Side-chain edits in a minibinder against Cas2

The starting design was a minibinder of 63 residues that laid two helices across several strands and loops of its target, the CRISPR-associated endonuclease Cas2 from the Terrabacteria group. Every structure and effect described here was predicted, and none was measured.

Target sequence: MGRRRYVVCYDIASPVRWRQVYKIMQGHGEWIQLSVFLCDLDDVERVRLQDLLDAQIHHREDSVCFADLGAVGSRGASSVEFMGRSRGMPQSGPVIF

Starting design: DRYEELAAIMRVAVALHKEMLRGLQAEGGGAEDRIRRVKRYIRIFERLLREAERKLREVAAAQ

Predicted complex (target, then binder):
């Protein structure tokens, strides 16, 4: 299975942890605004990113959500086109830690 | 094209932050600062979304 496009949003309570999460995200995707990244990841990369974030965040104080926007590069996989015609939700729904 | 992408991403960001907010509110007390912060982010992203949508309407009207 090829790469899928994700919107990743996070809310990190600690400024120190926030900077570490930001650094991790810079290695995996494109910063959009504030704590929102757009990431094109295959399954291995997605699991690795989730593991890195899980190791860094405080599970009681912080939140991370992934929204799967669909396959990158297929004829029907443009995230913009899907979201413009759908109810605004991605194919798989968000994953919250 | 660029504003279409931004609007789509902001709609997802708003949805994800609303999911976060629902989870925080379900926890009961002790999350007031996190709730306030997430609500602030929702307002910011909704504003960015409205601005992107306005720009799209302006481009459409000029055609």
């Amino acid at each position: 299975m090829g790469r899928r496009r994700y919107v990743v949003c996070y809310d990190i309570a600690s400024p120190v942890r926030w900077r570490q999460v930001y650094k991790i995200m810079q290695g995996h995707g494109e910063w959009i605004q504030l704590s929102v990244f757009l990431c094109d990841l295959d399954d291995v990369e997605r699991v690795r990113l989730q593991d890195l974030l899980d190791a860094q965040i405080h599970h009681r104080e912080d939140s991370v959500c992934f929204a799967d926007l669909g396959a990158v590069g297929s004829r029907g996989a443009s995230s913009v086109e899907f979201m413009g015609r759908s109810r605004g939700m991605p194919q798989s729904g968000p994953v919250i830690f | 094209d660029r504003y279409e992408e931004l609007a789509a991403i902001m709609r997802v960001a708003v949805a994800l932050h609303k999911e976060m907010l629902r989870g925080l509110q379900a926890e009961g007390g002790g999350a007031e600062d996190r709730i306030r912060r997430v609500k602030r982010y929702i307002r910011i992203f909704e504003r960015l979304l409205r601005e992107a949508e306005r720009k799209l309407r302006e481009v459409a009207a000029a055609q």

The binder's first helix presented a mostly hydrophobic stripe, made of Ile9, Val12, Ala13, Leu16, His17 and Met20, to a surface that included the target's Val7, Cys9, Val36 and Cys65. From the second helix, Ile44, Phe45 and Leu48 covered the region around target Gln33 and Leu34. That helix also supplied polar contacts: Arg34 hydrogen-bonded to target Ser63 and the loop before it, and Arg37 formed a salt bridge with target Asp11. Each mutant was made from, and compared with, the best design so far, which we will call the incumbent.

1. The first mutant changed Ala8 to Ile, Ala13 to Met and His17 to Ile, a combination predicted to diminish binding sharply. In the incumbent, these first-helix residues had respectively grazed target Val80, rested on Val36 and lain against Cys9. The mutant could not be placed reliably on the target, so there were no new contacts to interpret, and the loss could not be assigned to one edit.

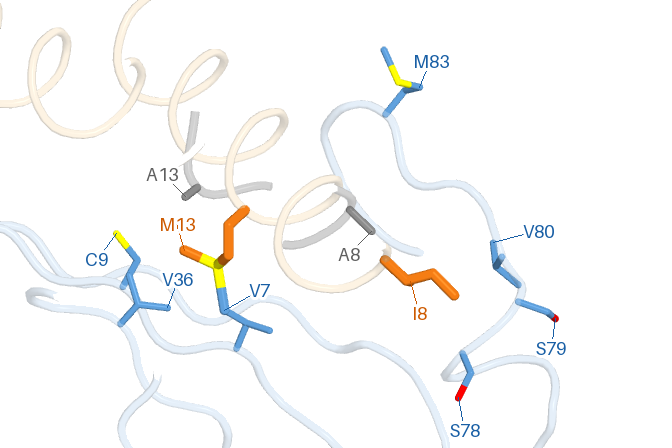
Ala13 to Met and Ala8 to Ile near target Val7, Cys9, Val36 and Val80, with old side chains in gray, new ones in orange and target residues in blue. Throughout, dashed lines are the polar contacts of just the one model drawn; some don't hold up in repeat predictions, and the text doesn't count them.

2. Met10 to Leu was expected to make little difference. The methionine, on the first helix, had only brushed target Ile32, and the leucine found no lasting partner, so there was apparently little to lose and nothing gained. The starting design remained the incumbent.

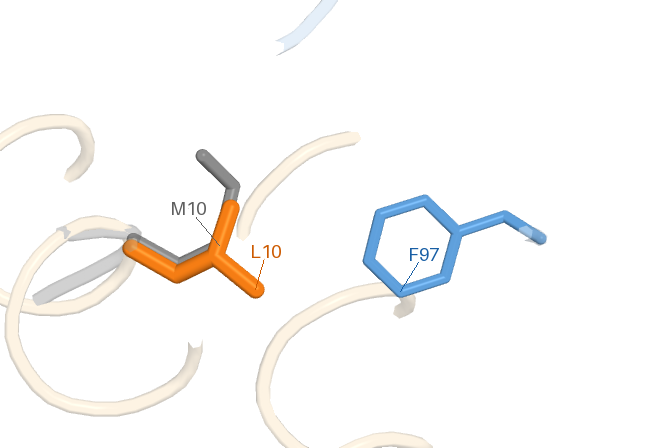
Met10 to Leu with target Phe97, the old binder overlaid on the new pose.

3. His17 to Tyr was predicted to boost binding, and this mutant became the incumbent. The histidine had packed against target Cys9. The tyrosine kept that contact, extended to target Tyr10 and hydrogen-bonded to its backbone. A larger ring plausibly covered this strand better, although this comparison alone could not separate the ring's contribution from the hydroxyl's.

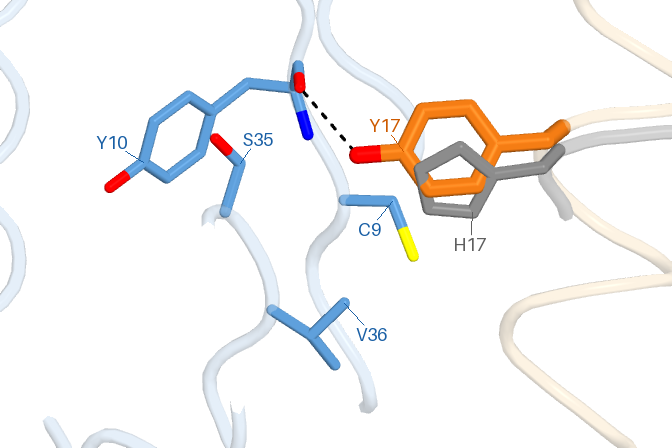
His17 to Tyr beside target Cys9, Tyr10, Ser35 and Val36.

4. Met10 to Tyr was expected to help greatly, and the edit was carried forward. The methionine had lightly touched target Ile32 and Val36, and the tyrosine touched Ile32 and Gln33 just as lightly. Meanwhile binder Phe45, on the second helix, gained packing against target Gln33. The ring may have helped seat the helices in a way leucine had not, but such modest contact changes did not explain the size of the effect.

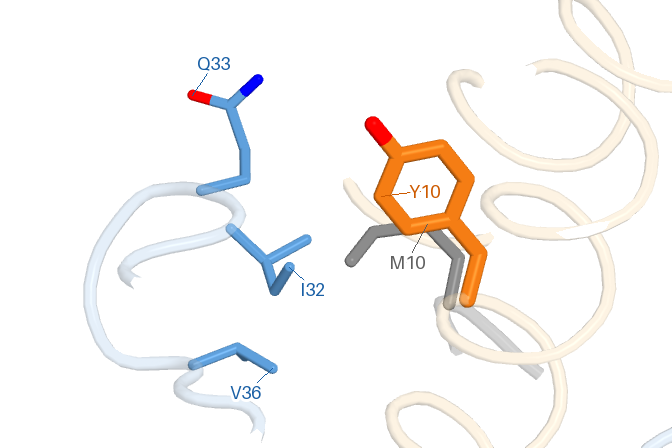
Met10 to Tyr beside target Ile32, Gln33 and Val36.

5. Changing Met20 to Asn was expected to hurt. The methionine had lain across target Ser63 and Cys65, whereas the asparagine hydrogen-bonded to Ser63, and the whole binder shifted. New contacts appeared, including a salt bridge from binder Glu5 to target Arg5, but binder Leu16 lost target Val7 and Phe66, and binder Tyr17 stopped packing against target Tyr10. The polar gains seemed a poor trade for that packing, and the incumbent stayed.

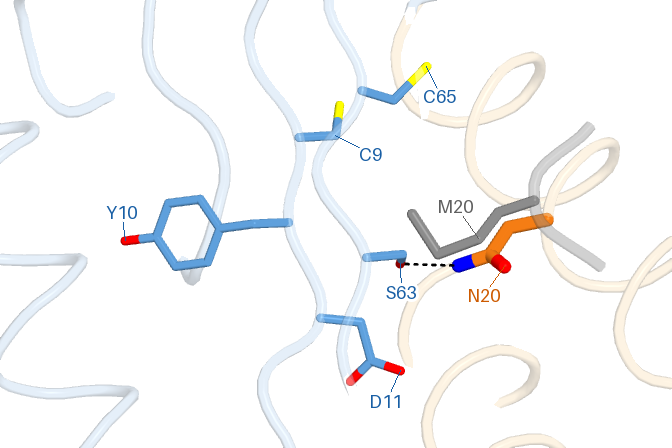
Met20 to Asn among target Cys9, Asp11, Ser63 and Cys65.

6. Ala13 to Leu was predicted to diminish binding severely. The alanine had sat against target Val36, and the leucine reached Val7 and Cys9 as well. Although binder Tyr41 gained a hydrogen bond to target Asp11, the first helix suffered: Ile9 left target Ile32, Leu16 left target Phe66, and Tyr17 lost its backbone hydrogen bond. The larger side chain probably acted as a wedge, making more contacts of its own while displacing its neighbours.

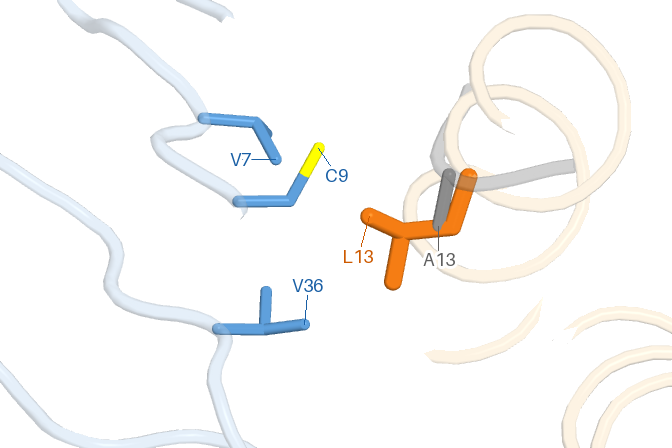
Ala13 to Leu against target Val7, Cys9 and Val36.

7. With Glu5 to Tyr, predicted binding stayed about level. The glutamate, early in the first helix, had rested on target Val80. The tyrosine kept that contact, added target Leu38 and hydrogen-bonded to target Glu30. These additions at the rim of the interface brought no clear advantage, and the edit was not kept.

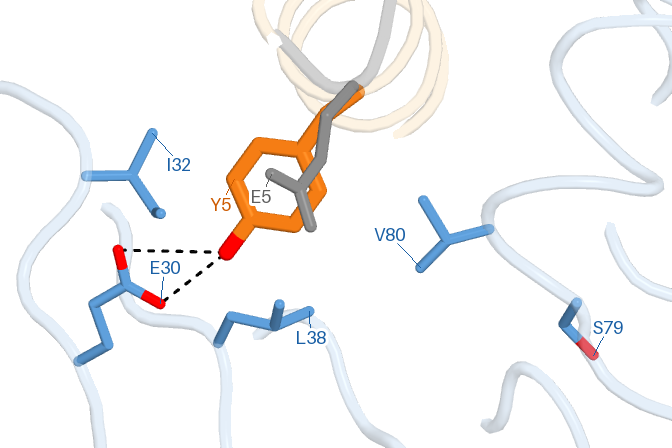
Glu5 to Tyr near target Glu30, Leu38 and Val80.

8. Glu19 to Phe, Met20 to Val and Phe45 to Ala were together expected to hurt badly. Binder Phe19 added target Ile96 to the existing contact with Pro94, and binder Tyr10 settled against target Ile32. However, binder Val20 kept target Ser63 without reaching Cys65, and Ala45 merely grazed target Leu34, where the ring had covered Gln33, Leu34 and Val36. Binder Tyr17 also lost its packing on target Tyr10. Thinning the interface in several places may have been responsible, but no edit was isolated.

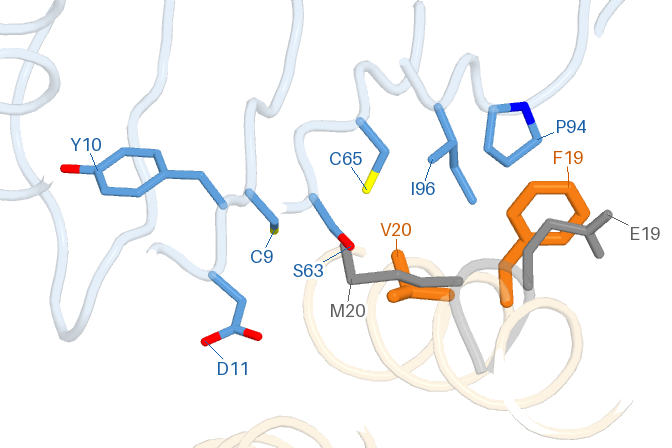
Met20 to Val and Glu19 to Phe near target Ser63, Cys65, Pro94 and Ile96.

9. The next mutant combined Arg2 to Ile, Tyr10 to Phe and Val12 to Ala, and was predicted to diminish binding greatly. The edits removed, in turn, the charge that had paired with target Glu30, a hydroxyl from the ring near target Ile32 and Gln33, and bulk that had met target Val7 and Leu69. No trustworthy arrangement of the complex emerged, and any of these losses could have contributed.

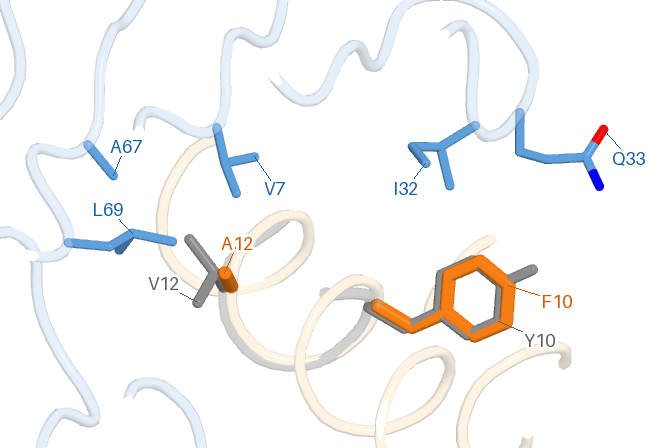
Val12 to Ala and Tyr10 to Phe, overlaid on the earlier pose, near target Val7, Ile32, Gln33 and Leu69.

10. Tyr17 to Phe was expected neither to help nor to hurt. The phenylalanine lay against target Cys9 and Val36, giving up both the packing and the backbone hydrogen bond with target Tyr10. This suggested that the earlier gain over histidine owed more to a larger, less polar ring than to the hydrogen bond. The incumbent kept its tyrosine.

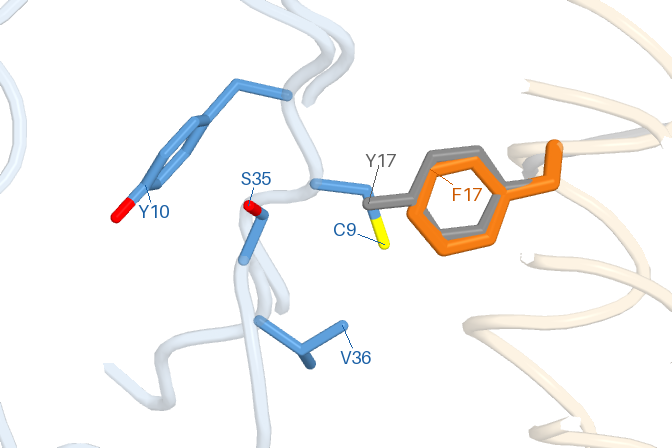
Tyr17 to Phe beside target Cys9, Tyr10 and Val36.

11. Ala8 to Glu left predicted binding essentially unchanged. The alanine had skimmed target Gly84, while the glutamate leaned on target Val80. Binder Glu5 gained a salt bridge to target Arg5, but binder Tyr17 and Arg37 lost their packing against target Tyr10 and Ala13, respectively. This peripheral position appeared to tolerate a charge, and the incumbent stood.

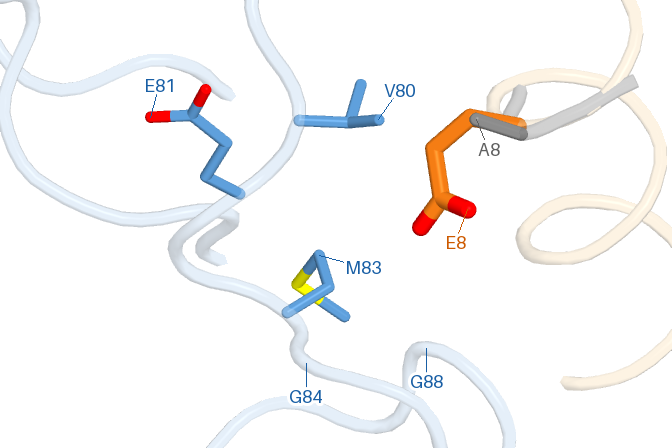
Ala8 to Glu near target Val80, Met83 and Gly84.

12. Leu6 to Phe, Ala8 to Ile and Met20 to Leu were jointly predicted to boost binding, and all three entered the incumbent. Binder positions 6 and 8 had made glancing contact with target Ile32 and Gly84, and now had no stable partner. Binder Leu20 stayed on target Ser63 but lost Cys65, while binder Ile9 gained target Val7. A subtly better seating of the first helix was one possible reading, but the contacts neither explained the gain clearly nor singled out an edit.

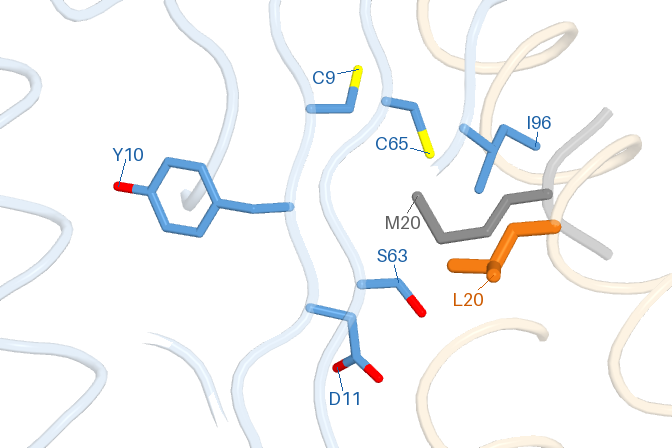
Met20 to Leu among target Cys9, Ser63, Cys65 and Ile96.

13. For Glu4 to Tyr, no real change in binding was predicted. Neither side chain made a persistent contact with the target, which probably explained why this spot near the start of the first helix accepted such different chemistry. The glutamate was retained.

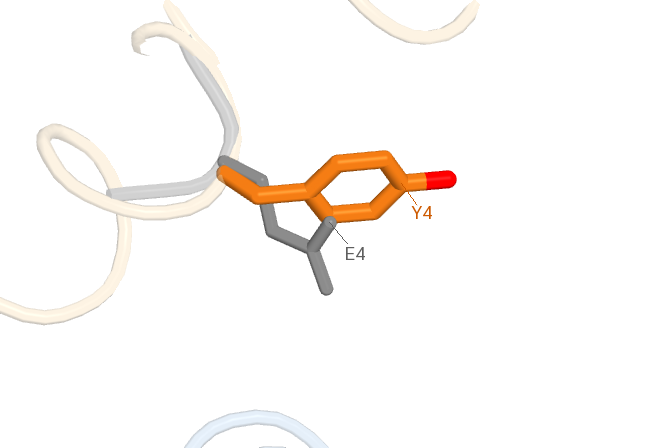
Glu4 to Tyr, the old binder overlaid on the new pose, with no target residue close enough to draw.

14. Ile8 to Tyr was expected to be roughly neutral. Where the isoleucine had held no steady contact, the tyrosine reached target Leu69, Met83 and Gly88 and hydrogen-bonded to the Gly88 backbone. As with tyrosine at binder position 5, a richer set of contacts at the rim did not make a better design, and the edit was left behind.

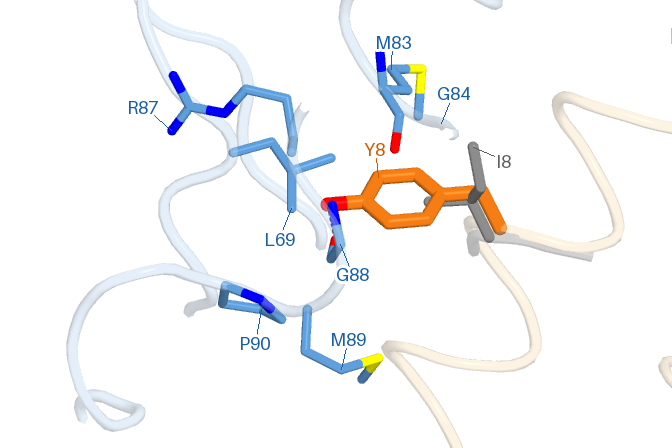
Ile8 to Tyr near target Leu69, Met83 and Gly88.

15. Glu5 to Trp was predicted to diminish binding. In this incumbent the glutamate only brushed target Arg5 and Leu38. The tryptophan packed against target Arg5, but the salt bridge between binder Arg2 and target Glu30 disappeared. Losing that pair, about a helical turn from the edit, may have outweighed the new packing.

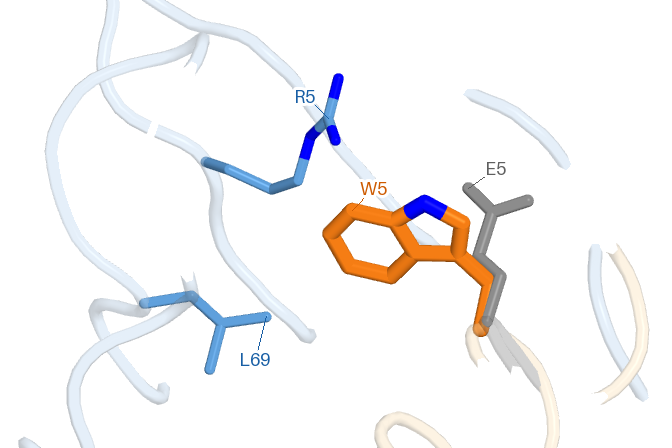
Glu5 to Trp near target Arg5 and Leu69, the old binder overlaid on the new pose.

16. Changing Leu16 to Asp was expected to hurt severely. The leucine had occupied the heart of the interface, among target Cys9, Cys65, Phe66, Ala67 and Pro94, and with aspartate the binder had no dependable placement. A short, charged side chain would have to shed water to enter this nonpolar site, with no opposite charge to receive it, which was the likely cause.

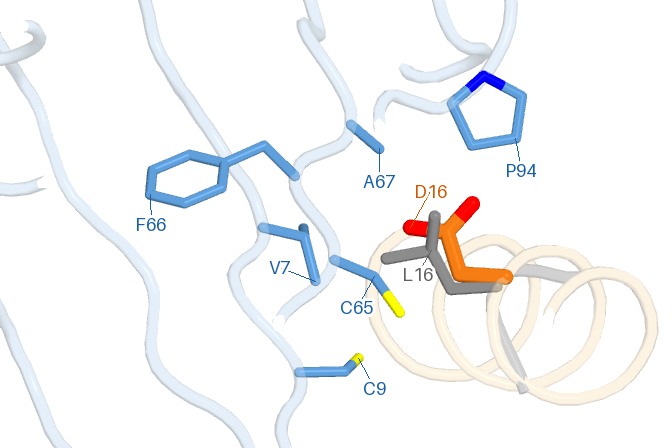
Leu16 to Asp, overlaid on the earlier pose, among target Cys9, Cys65, Phe66, Ala67 and Pro94.

17. Glu5 to Val was expected to hurt. The valine exchanged faint contacts with target Arg5 and Leu38 for an equally faint one with Val80. Binder Ile9 lost target Val7, and binder Arg2 again lost its salt bridge to target Glu30. Since tryptophan had also broken that bridge, while the neutral tyrosine edit in an earlier incumbent had not, position 5 seemed to matter through its neighbours.

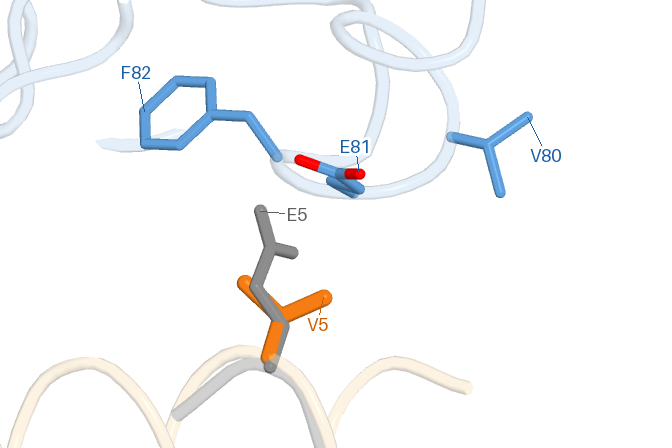
Glu5 to Val near target Val80, Glu81 and Phe82, the old binder overlaid on the new pose.

18. Arg2 to Glu, a charge reversal, was predicted to diminish binding. The arginine had paired with target Glu30, whereas the glutamate, carrying the same charge as that partner, made no lasting contact. This single edit gave more direct support to the idea that the salt bridge contributed, and the incumbent kept its arginine.

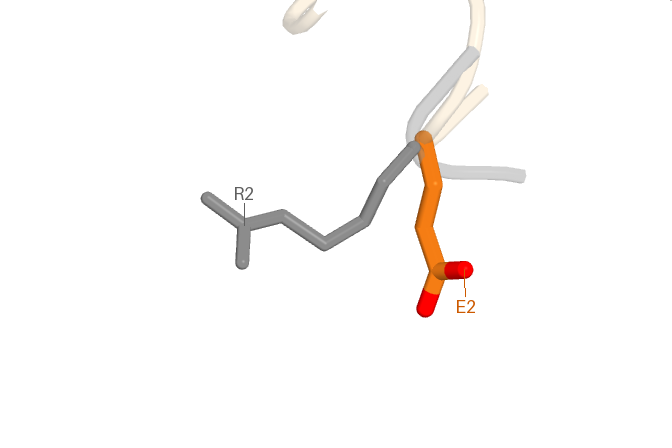
Arg2 to Glu, the old binder overlaid on the new pose, with no target residue near enough to draw.

19. Phe45 to Val was predicted to leave binding much as it was. The ring had spread from the second helix over target Gln33, Leu34 and Val36, while the valine scarcely reached Leu34. The contacts did not explain why this cost so little, and the result cautioned against blaming position 45 alone for mutant 8. The incumbent was unchanged.

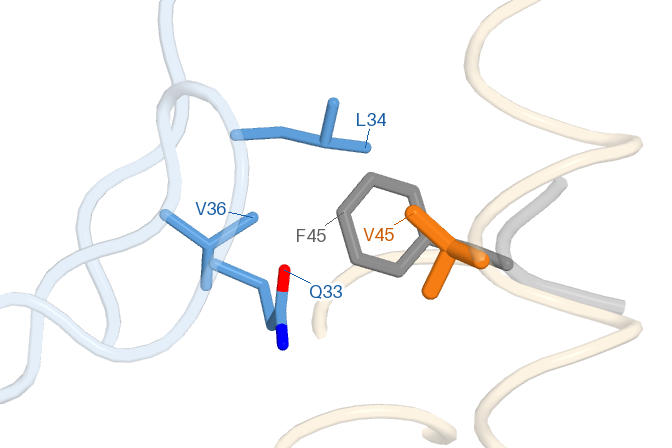
Phe45 to Val beside target Gln33, Leu34 and Val36.

The best design overall was mutant 12, which carried His17 to Tyr and Met10 to Tyr along with the jointly introduced Leu6 to Phe, Ala8 to Ile and Met20 to Leu. Together these edits were predicted to boost binding greatly over the start, and the interface was modelled with confidence.

Final design: DRYEEFAIIYRVAVALYKELLRGLQAEGGGAEDRIRRVKRYIRIFERLLREAERKLREVAAAQ

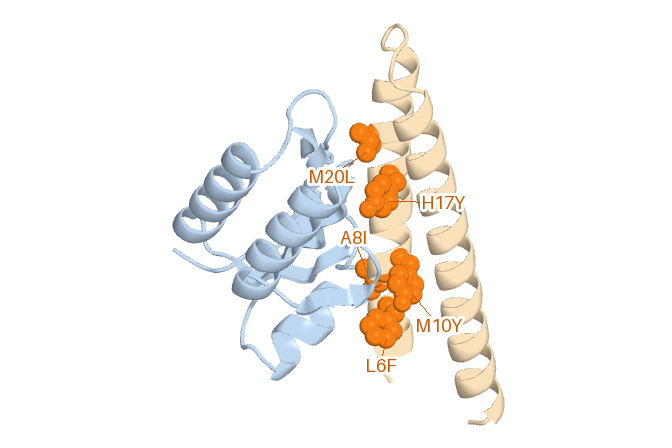
The whole final complex, with the target in pale blue, the binder in pale orange and side chains that differ from the start as orange spheres.

What, then, did this target want from a binder? The predictions favored a closely fitted hydrophobic face on the first helix, with Ile9 and Val12 around target Val7, a nonpolar Leu16 by target Cys9 and Cys65, and a small Ala13 against target Val36. They favored a six-membered aromatic ring at binder position 17, with or without a hydroxyl, and tyrosine at position 10, beside target Ile32 and Gln33. Position 20 appeared best served by a nonpolar residue such as leucine or methionine.

Around that face, the favored design paired binder Arg2 with target Glu30 and binder Arg37 with target Asp11, while binder Arg34 hydrogen-bonded to the target stretch from Arg60 to Ser63. Of these arginines, only Arg2 was tested by an edit. The second helix also covered target Gln33 and Leu34, although valine served about as well as phenylalanine at binder position 45.

The predictions disfavored bulk at binder position 13, a negative charge at 16 or 2, asparagine at 20, and tryptophan or valine at 5. Extra contacts at the rim earned little, and the designs expected to bind best preserved the close fit at the centre.